The target is the bacterial large ribosomal subunit protein uL22: MQAVARQSFVRITPRKMRVVADIVRGKTCNQALSMLRFVPKAASPFLAKAIKAAVASATQQSDDPKFDPDTLRVSEIRVDEGVKMKRMRPRARGRADIRRRRTSHLTVRVSNQ

The starting binder is a 119-residue nanobody: EVQLVESGGGLVQPGGSLRLSCAASGFTSSFDQESWVRQAPGKGLEWIGRITSNGKIFYNPSLQSLVTISRDNSKNTLYLQMNSLRAEDTATYYCARLLFVDDRLRRYWGQGTTVTVSS

The predicted pose of the binder on its target:
């Protein structure tokens, strides 16, 4: 059984997201969620939300009457660079005020295989 | 305080029918799934079936012809209808609920209700 959850345009840079993703990749979903409670990073609640959404999707999709979500592991976390949220703003001559807000697309796969 | 309380068990004759109930109280979050499980004397757990929060139901294929799971969301109560009962259906029947509490996936069990099928 596998399920995927995605979060688009998360206002966390891919580098910051990947640091936290590496902590929880491969853990059981409960281990990952427990660890994320104590990781004081801005990325942590987004990863927790994605893991919970993936677990919920697995619960809804599995046709096994004895399906046990406690056996699910975080089998894949992919962090893709999202589009920038703001454009360059013209400013005074000789200086441009460039405000680029990198975002991430987060994909979480859970599996019990 | 969270609780699951099964009821409706008892003595029934072979061929009879019985409806078990599982009333949930004290839960502040919605569930991801609810399940019926039974344990015959001296045996391990046997999963009967589960219902998801969106109402989809999955049965153990060996029991599917004998049981029906349903839920009354307004009463927060899970039901197990059993028909054509036989001696091998004698067991303690438990309900279970799976949900996130404080970002942890937790399983809660009721105390069980005993069904005895005997002449």
């Amino acid at each position: 059984m596998q399920a995927v959850a995605r979060q688009s345009f998360v206002r966390i840079t891919p580098r910051k997201m990947r640091v936290v993703a590496d902590i929880v990749r491969g853990k059981t979903c409960n281990q990952a969620l427990s660890m994320l409670r104590f990781v004081p990073k801005a990325a942590s609640p987004f990863l927790a939300k994605a893991i919970k959404a993936a677990v919920a999707s697995a619960t809804q999709q599995s046709d096994d009457p004895k399906f046990d979500p406690d056996t699910l592991r975080v089998s894949e976390i992919r962090v893709d660079e999202g589009v920038k949220m703001k454009r360059m703003r013209p400013r005074a001559r000789g200086r441009a005020d460039i405000r680029r807000r990198r975002t991430s697309h987060l994909t979480v796969r859970v599996s019990n295989q | 305080e969270v609780q699951l309380v099964e009821s409706g068990g008892g003595l029934v004759q072979p061929g009879g029918s019985l409806r078990l109930s599982c009333a949930a109280s004290g839960f502040t979050s919605s569930f991801d799934q609810e399940s019926w499980v039974r344990q015959a004397p001296g045996k391990g757990l046997e999963w009967i079936g589960r219902i998801t929060s969106n109402g989809k139901i999955f049965y153990n294929p060996s029991l599917q012809s004998l049981v029906t799971i349903s839920r009354d969301n307004s009463k927060n109560t899970l039901y197990l209808q059993m028909n054509s009962l036989r001696a091998e259906d004698t067991a303690t029947y438990y309900c279970a609920r799976l949900l996130f509490v404080d970002d942890r996936l937790r399983r809660y069990w009721g105390q069980g209700t005993t069904v005895t099928v005997s002449s």

The site on the target combines helical residues, including Asn30, Leu33, Arg37, Lys52, Val55, Thr59 and Pro69, with a loop from Ser62 to Asp68. All three of the nanobody's binding loops (CDRs) meet it. Numbering runs sequentially along each chain and follows no antibody scheme. Every structure and binding change here is a computational prediction, not an observation. Each variant is built on the best design so far, called the baseline, and compared with it.

## Phe58Asn and Val101Gly

In CDR2, Phe58 rests against target Ser62 and Asp63, while Val101 in CDR3 has no steady contact. Would the Phe58Asn and Val101Gly variant bind less well than the baseline?

No, it is predicted to bind about as well, and the starting design remains the baseline. The variant cannot be placed reliably on the target, so contacts offer no explanation.

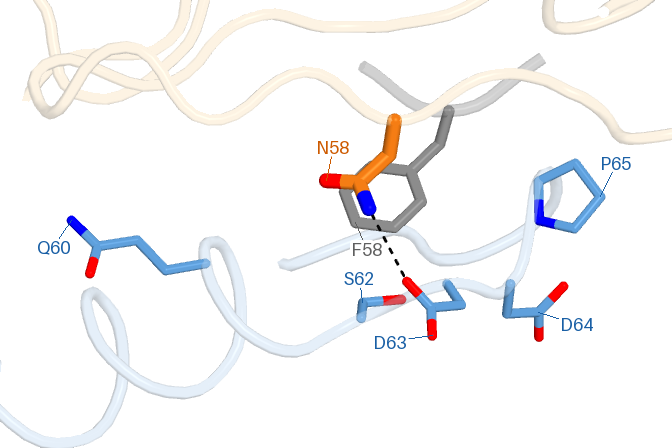
Phe58Asn near target Ser62, Asp63 and Pro65, with the old side chain gray, the new one orange and target residues blue. Dashes in these pictures mark polar contacts in a single prediction; the text counts only contacts that most of the models share.

## Leu98Asp and Asp102Glu

In CDR3, Leu98 touches target Pro69, and the backbone of Asp102 hydrogen-bonds to target Arg37. Is the Leu98Asp and Asp102Glu variant worse at binding?

Yes, it is predicted to be worse, and the baseline stays. Its pose is uncertain. A charge may be costly where leucine meets a nonpolar ring, though either swap could be responsible.

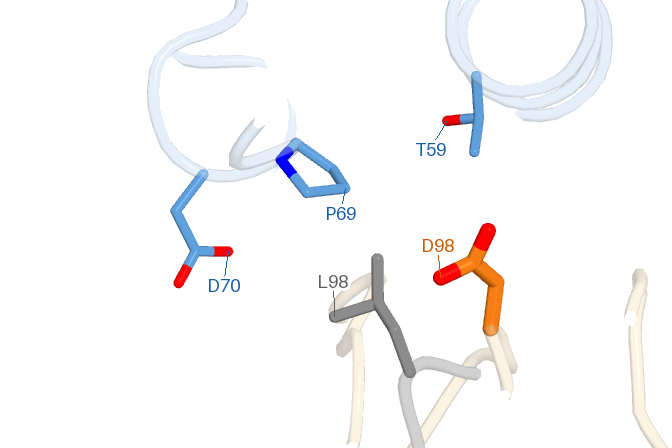
Leu98Asp with target Thr59, Pro69 and Asp70.

## Leu98Ile

Leu98Ile moves the branch point of the side chain beside target Pro69. What does it do to the interaction?

It greatly tightens the modelled interaction, and this variant becomes the baseline. The pose shifts, setting Ile98 against target Thr59 and Phe67 and framework residues Val37 and Leu45 against target Pro65. Binder Gln33 takes over from binder Arg50 in hydrogen-bonding to the target's Ser62 backbone. Since leucine and isoleucine are nonpolar isomers, shape is the likely cause.

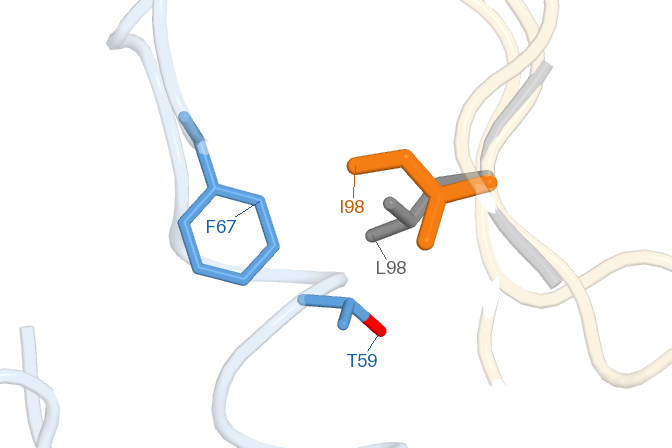
Leu98Ile with target Thr59 and Phe67, the old binder overlaid on the new pose.

## Gln33Ser and Arg107Tyr

Gln33 in CDR1 hydrogen-bonds to the target backbone at Thr59 and Ser62. Arg107 in CDR3 does so at Asp64 and Pro65, and leans on target Pro65 and Pro69. Is the Gln33Ser and Arg107Tyr variant an improvement?

No, it is a large predicted step backward and is dropped. No dependable pose emerges, but short serine and rigid tyrosine may be unable to reproduce those bonds.

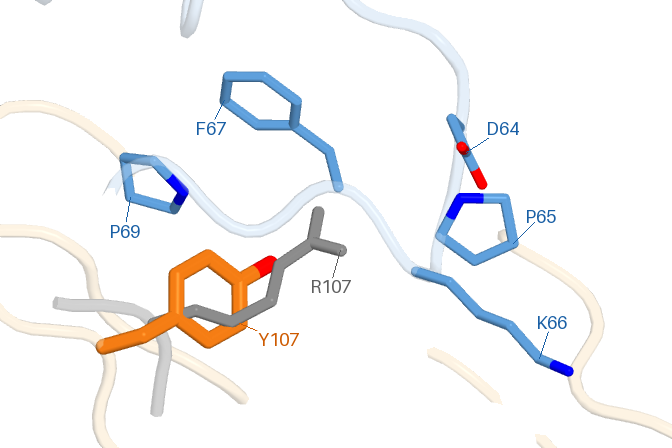
Arg107Tyr beside target Asp64, Pro65 and Pro69.

## Arg104Tyr and Arg106Phe

In CDR3, Arg104 touches target Asn30 and forms a salt bridge with target Asp70, while Arg106 grazes target Pro69. How do Arg104Tyr and Arg106Phe affect binding strength?

Predicted strength falls sharply, so neither is kept. The new contacts are uncertain. Removing both positive charges near the target's acidic Asp70 is a plausible cost, as is adding two bulky rings.

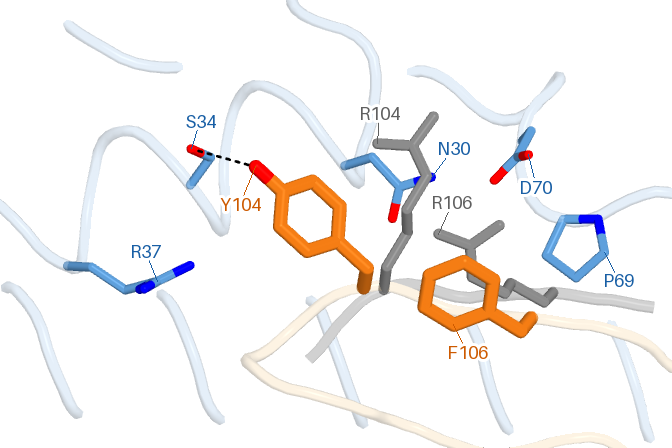
Arg104Tyr and Arg106Phe with target Asn30, Pro69 and Asp70.

## Arg104Gln and Arg107Lys

Binder Arg104 still meets target Asn30 and Asp70, and binder Arg107 holds the target loop's backbone. Would the Arg104Gln and Arg107Lys variant bind less well?

No, it is expected to bind far better, and both swaps join the baseline. Gln104 hydrogen-bonds to the target backbone at Asn30, and Lys107 at Pro65 and Phe67. Binder Arg106 takes over the salt bridge to target Asp70, and binder Asp103 settles against target Lys52. That handover may make the lost charge affordable, but neither swap can be credited alone.

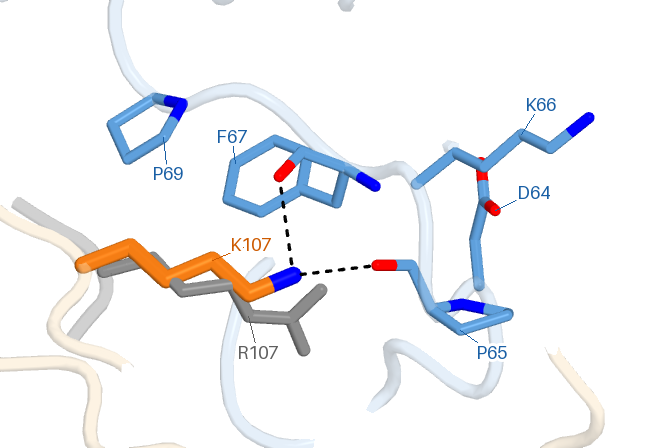
Arg107Lys with target Pro65, Phe67 and Pro69.

## Gln33Ser and Gln104Tyr

Binder Gln33 now only brushes target Thr59 and Ser62, while binder Gln104 bonds to target Asn30. Is the Gln33Ser and Gln104Tyr variant worse at binding?

Yes, it is computed to be far worse and is set aside. Ser33 grazes target Thr59, and Tyr104 touches target Asn30 without the hydrogen bond. Losing that bond may contribute, along with losing the bridge from binder Arg106 to target Asp70.

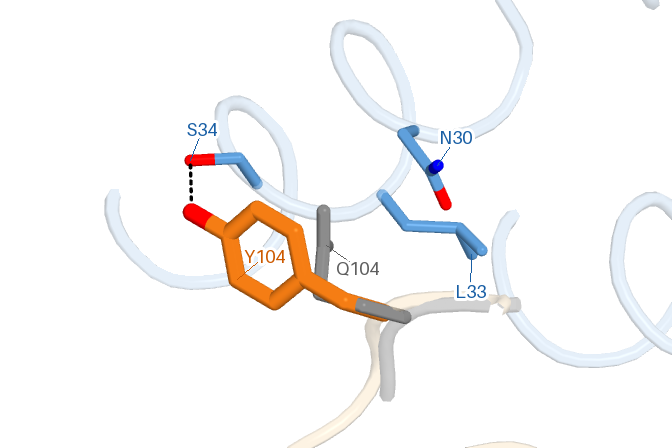
Gln104Tyr near target Asn30, Leu33 and Ser34.

## Arg106Ser and Lys107Val

Binder Arg106 pairs with target Asp70, and binder Lys107 bonds to the target backbone at Pro65 and Phe67. What do Arg106Ser and Lys107Val do to the interaction?

They greatly loosen it in the model, and the baseline stands. The pose is unresolved, but chemistry suggests a reason: serine cannot form a salt bridge, and valine's side chain cannot donate hydrogen bonds.

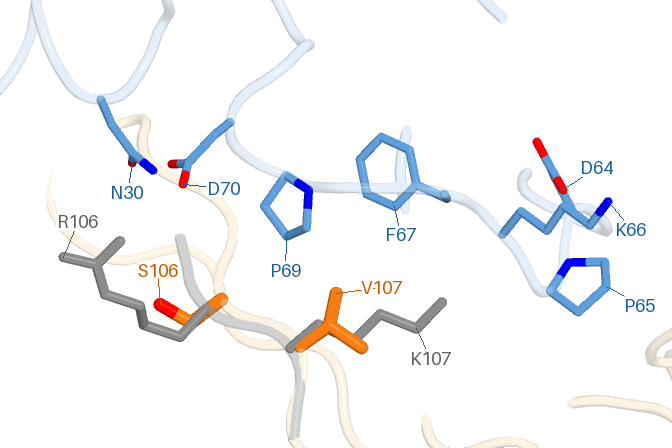
Arg106Ser and Lys107Val overlaid on the earlier pose, with target Pro65, Phe67 and Asp70.

## Ile57Thr and Lys107Arg

Ile57 in CDR2 has no lasting contact, whereas binder Lys107 holds the target loop and touches target Pro69. Is the Ile57Thr and Lys107Arg variant an improvement?

No, predicted binding is far poorer, and both swaps are dropped. Thr57 still lacks a steady partner and Arg107 keeps lysine's contacts, so the local picture does not explain the loss. Binder Asp32, Arg50 and Leu105 lose packing against target Ala56, Gln60 and Thr59 respectively, suggesting an indirect effect.

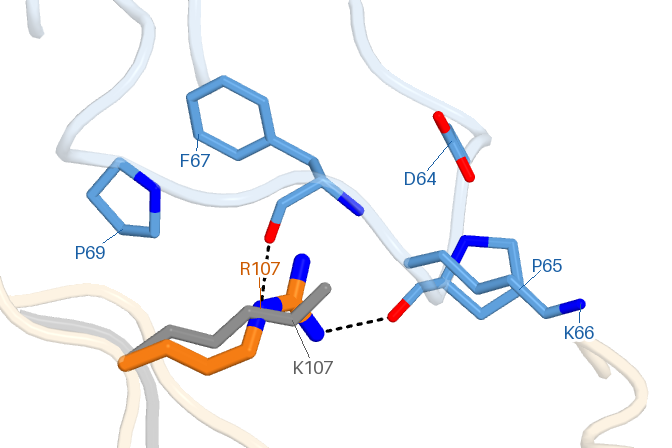
Lys107Arg beside target Pro65, Phe67 and Pro69.

## Phe100Trp and Asp103Ile

In CDR3, Phe100 lies against target Leu33, Lys52 and Val55, and Asp103 forms salt bridges with target Arg37 and Lys52. What is the impact of Phe100Trp and Asp103Ile on binding strength?

Computed strength decreases greatly, leaving the baseline unchanged. Trp100 keeps the same partners, while Ile103 touches target Ser34 and Arg37 without any charge pairing. The lost bridges probably matter, though the larger ring may hurt too.

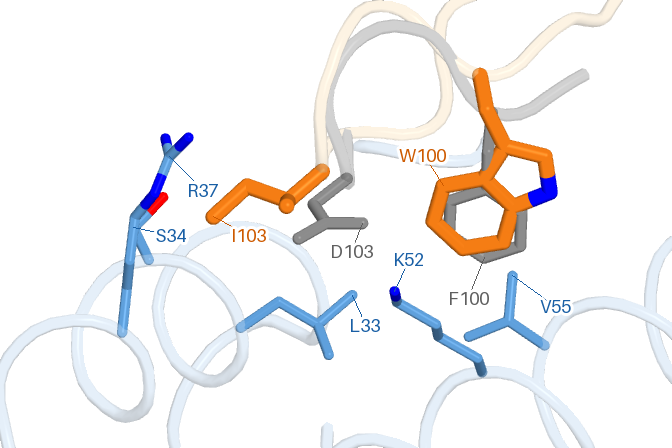
Phe100Trp and Asp103Ile with target Leu33, Arg37, Lys52 and Val55.

## Thr52Leu and Phe100Trp

Thr52 in CDR2 touches target Gln60, and binder Phe100 covers target Leu33, Lys52 and Val55. Would the Thr52Leu and Phe100Trp variant bind less well?

Yes, it is predicted to bind less well and is not kept. Leu52 has no steady contact, while Trp100 retains the ring's partners. Both tryptophan variants lose packing from binder Asp32 to target Ala56 and from binder Arg50 to target Gln60 and Gln61, hinting that the bigger ring disturbs the fit.

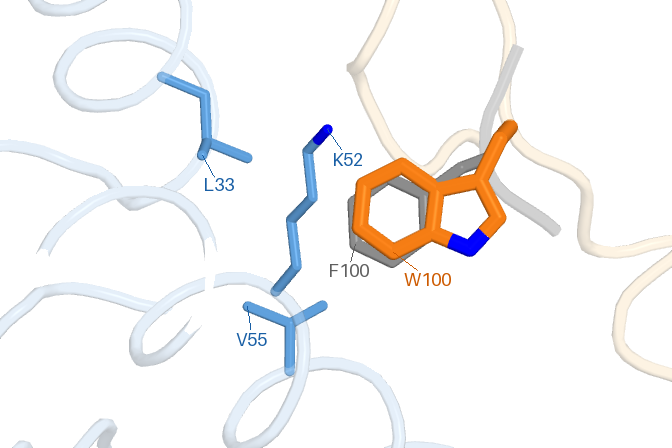
Phe100Trp against target Leu33, Lys52 and Val55.

## Ser53Arg and Leu105Ser

Ser53 in CDR2 skims target Gln60. Leu105 in CDR3 nestles among target Val55, Thr59, Phe67 and Pro69, its backbone bonded to target Asn30. Is the Ser53Arg and Leu105Ser variant worse at binding?

Yes, far worse by prediction, so the baseline holds. There is no trustworthy pose, but small, polar serine probably leaves leucine's largely nonpolar niche unfilled. The arginine may add to the cost.

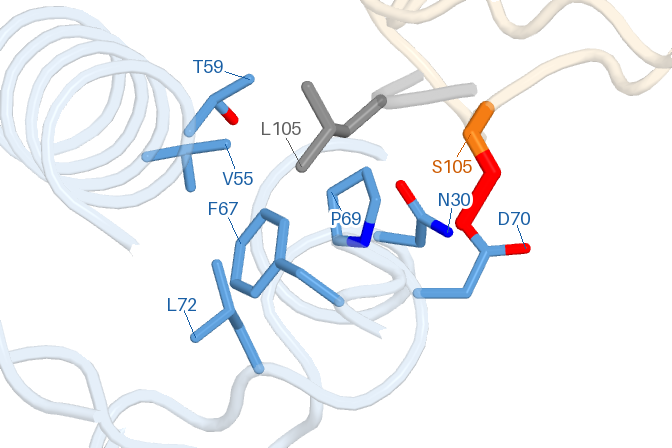
Leu105Ser among target Val55, Thr59, Phe67 and Pro69.

## Gln104Arg and Lys107Ile

Binder Gln104 bonds to the target backbone at Asn30, and binder Lys107 at Pro65 and Phe67. Is the Gln104Arg and Lys107Ile variant an improvement?

No, it is a large computed setback and is discarded. Its placement is uncertain. Like valine earlier, isoleucine at 107 lacks a side-chain hydrogen-bond donor, a likely liability, although neither is tested alone.

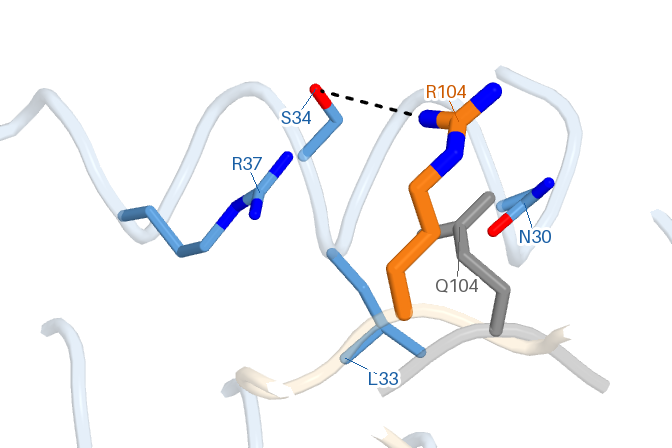
Gln104Arg near target Asn30, Ser34 and Arg37.

## Phe58Asn

In the current baseline, binder Phe58 has no steady partner. How does Phe58Asn alone affect binding strength?

Predicted strength is about the same, and the baseline stays. The pose shifts and Asn58 meets target Asp63 and Pro65. Binder Gln33 and Arg50 gain bonds to the target backbone, but binder Asp32 leaves target Ala56, and framework Val37 and Leu45 leave target Pro65. Gains and losses appear to cancel.

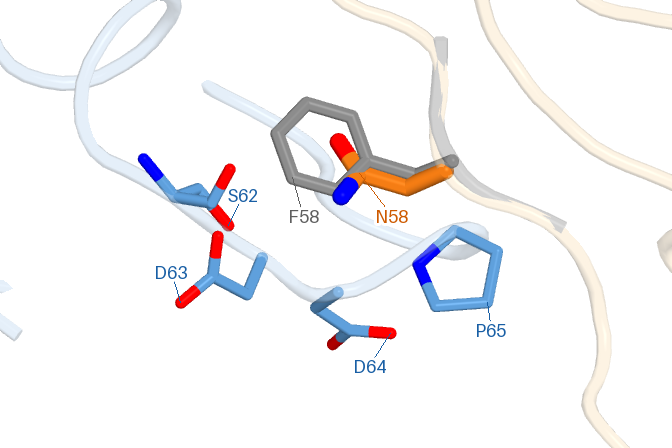
Phe58Asn with target Asp63 and Pro65, the old binder overlaid on the new pose.

## Asp103Ser

Binder Asp103 pairs its negative charge with target Arg37 and Lys52. What does Asp103Ser do to the interaction?

It loosens the modelled interaction, so aspartate stays. Ser103 makes only glancing contact with target Asn30, Leu33, Arg37 and Lys52. Because this swap comes alone, it is the clearest sign that this basic patch favors an acidic partner.

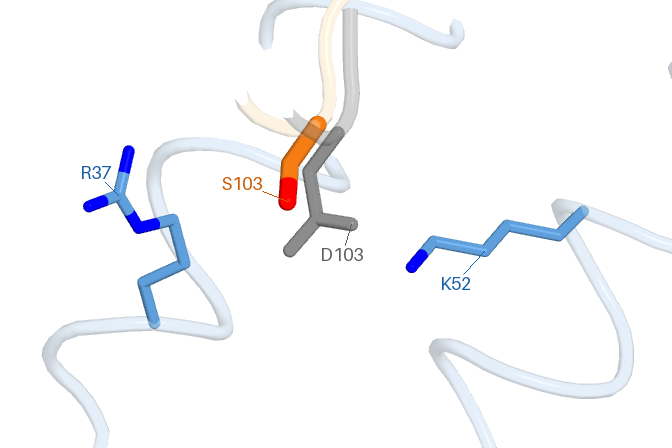
Asp103Ser facing target Arg37 and Lys52.

## Ser53Ile and Ile98Pro

Binder Ser53 lightly touches target Gln60, and binder Ile98 presses on target Thr59 and Phe67. Would the Ser53Ile and Ile98Pro variant bind less well?

Yes, it is expected to bind far less well, and neither swap is kept. Its contacts cannot be assigned reliably. Proline may both remove packing and distort the base of CDR3, though the two swaps cannot be separated.

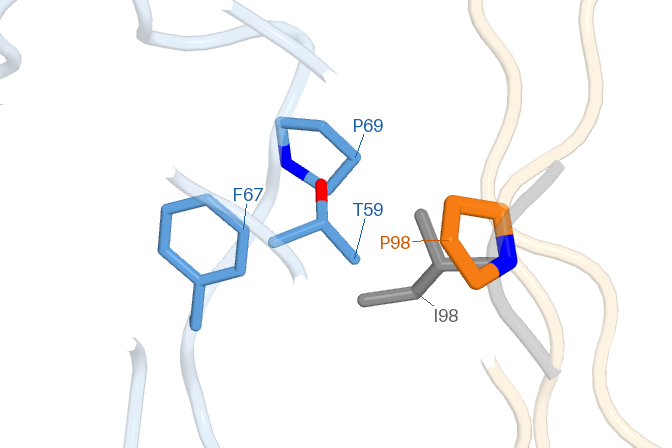
Ile98Pro with target Thr59, Phe67 and Pro69.

## Asp32Ile and Gln33Leu

In CDR1, Asp32 sits against target Ala56, and Gln33 brushes target Thr59 and Ser62. Is the Asp32Ile and Gln33Leu variant worse at binding?

Yes, it is predicted to be far worse, and the baseline stands. Both new side chains touch target Thr59 in a shifted pose that loses framework contacts with target Asp63 and Pro65. Isoleucine may fit poorly, or leucine may miss the hydrogen bonds that glutamine can offer as the binder moves.

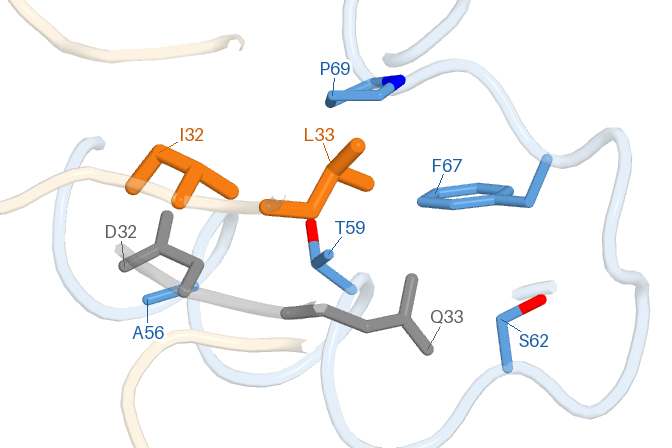
Asp32Ile and Gln33Leu near target Ala56, Thr59 and Ser62.

## Asp32Leu and Phe58Asn

Binder Asp32 rests on target Ala56, while binder Phe58 lacks a steady contact. Is the Asp32Leu and Phe58Asn variant an improvement?

Yes, it is a predicted improvement and becomes the baseline. In a shifted pose, Leu32 touches target Ala56, Asn58 meets target Asp63 and Pro65, and binder Gln33 bonds to the target's Phe67 backbone. Framework Trp47 moves from target Asp63 to Lys66. Since Phe58Asn alone is about neutral, Asp32Leu probably supplies the gain, perhaps with its help, by giving a nonpolar alanine a nonpolar neighbor.

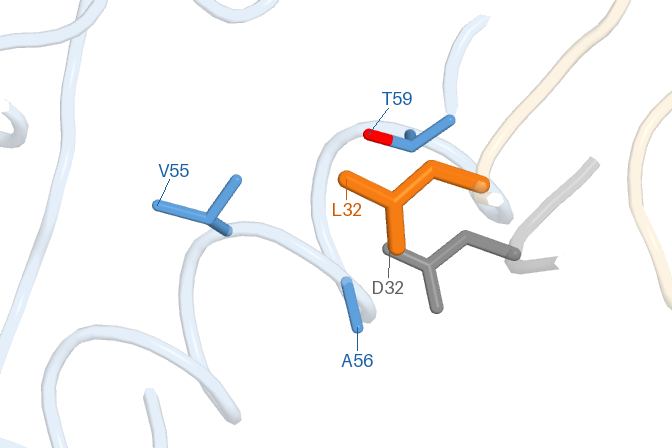
Asp32Leu with target Val55, Ala56 and Thr59.

## What the target favors

The best design carries Asp32Leu, Phe58Asn, Leu98Ile, Arg104Gln and Arg107Lys, and is predicted to bind far better than the start, with a confidently modelled interface.

Its sequence is: EVQLVESGGGLVQPGGSLRLSCAASGFTSSFLQESWVRQAPGKGLEWIGRITSNGKINYNPSLQSLVTISRDNSKNTLYLQMNSLRAEDTATYYCARILFVDDQLRKYWGQGTTVTVSS

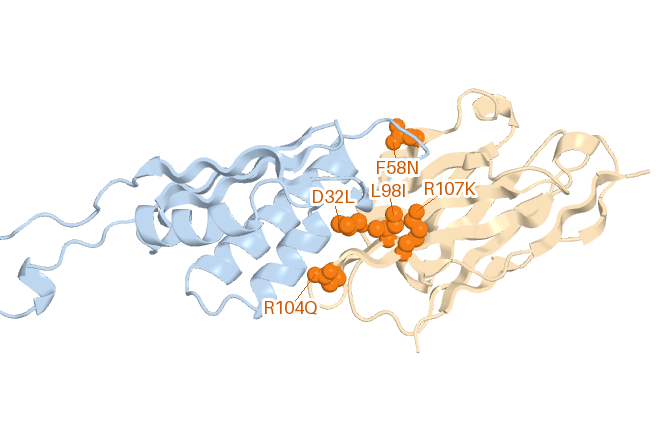
The whole final complex, with the target pale blue, the binder pale orange and side chains that differ from the start as orange spheres.

The predictions favor well-fitted nonpolar side chains against the target's helices: binder Leu32 on target Ala56, Ile98 on target Pro69, Phe100 on target Leu33 and Val55, and Leu105 on target Val55 and Pro69. Shape appears to count, as isoleucine far outperforms leucine at 98.

Around these, they favor an acid at binder position 103 facing target Lys52, glutamines at 33 and 104, and lysine at 107. In the final pose, binder Gln104 rests on target Ser34 and binder Lys107 pairs with target Asp68, while Arg50 and Lys56 of CDR2 hydrogen-bond to the target backbone. Position 58 accepts phenylalanine or asparagine.

The clearest thing to avoid is losing the charge at binder position 103. With less certainty, because the swaps come in pairs, the predictions also disfavor aspartate or proline at 98, tryptophan at 100, tyrosine at 104, serine at 105, replacing Gln33, and uncharged side chains at 106 or 107.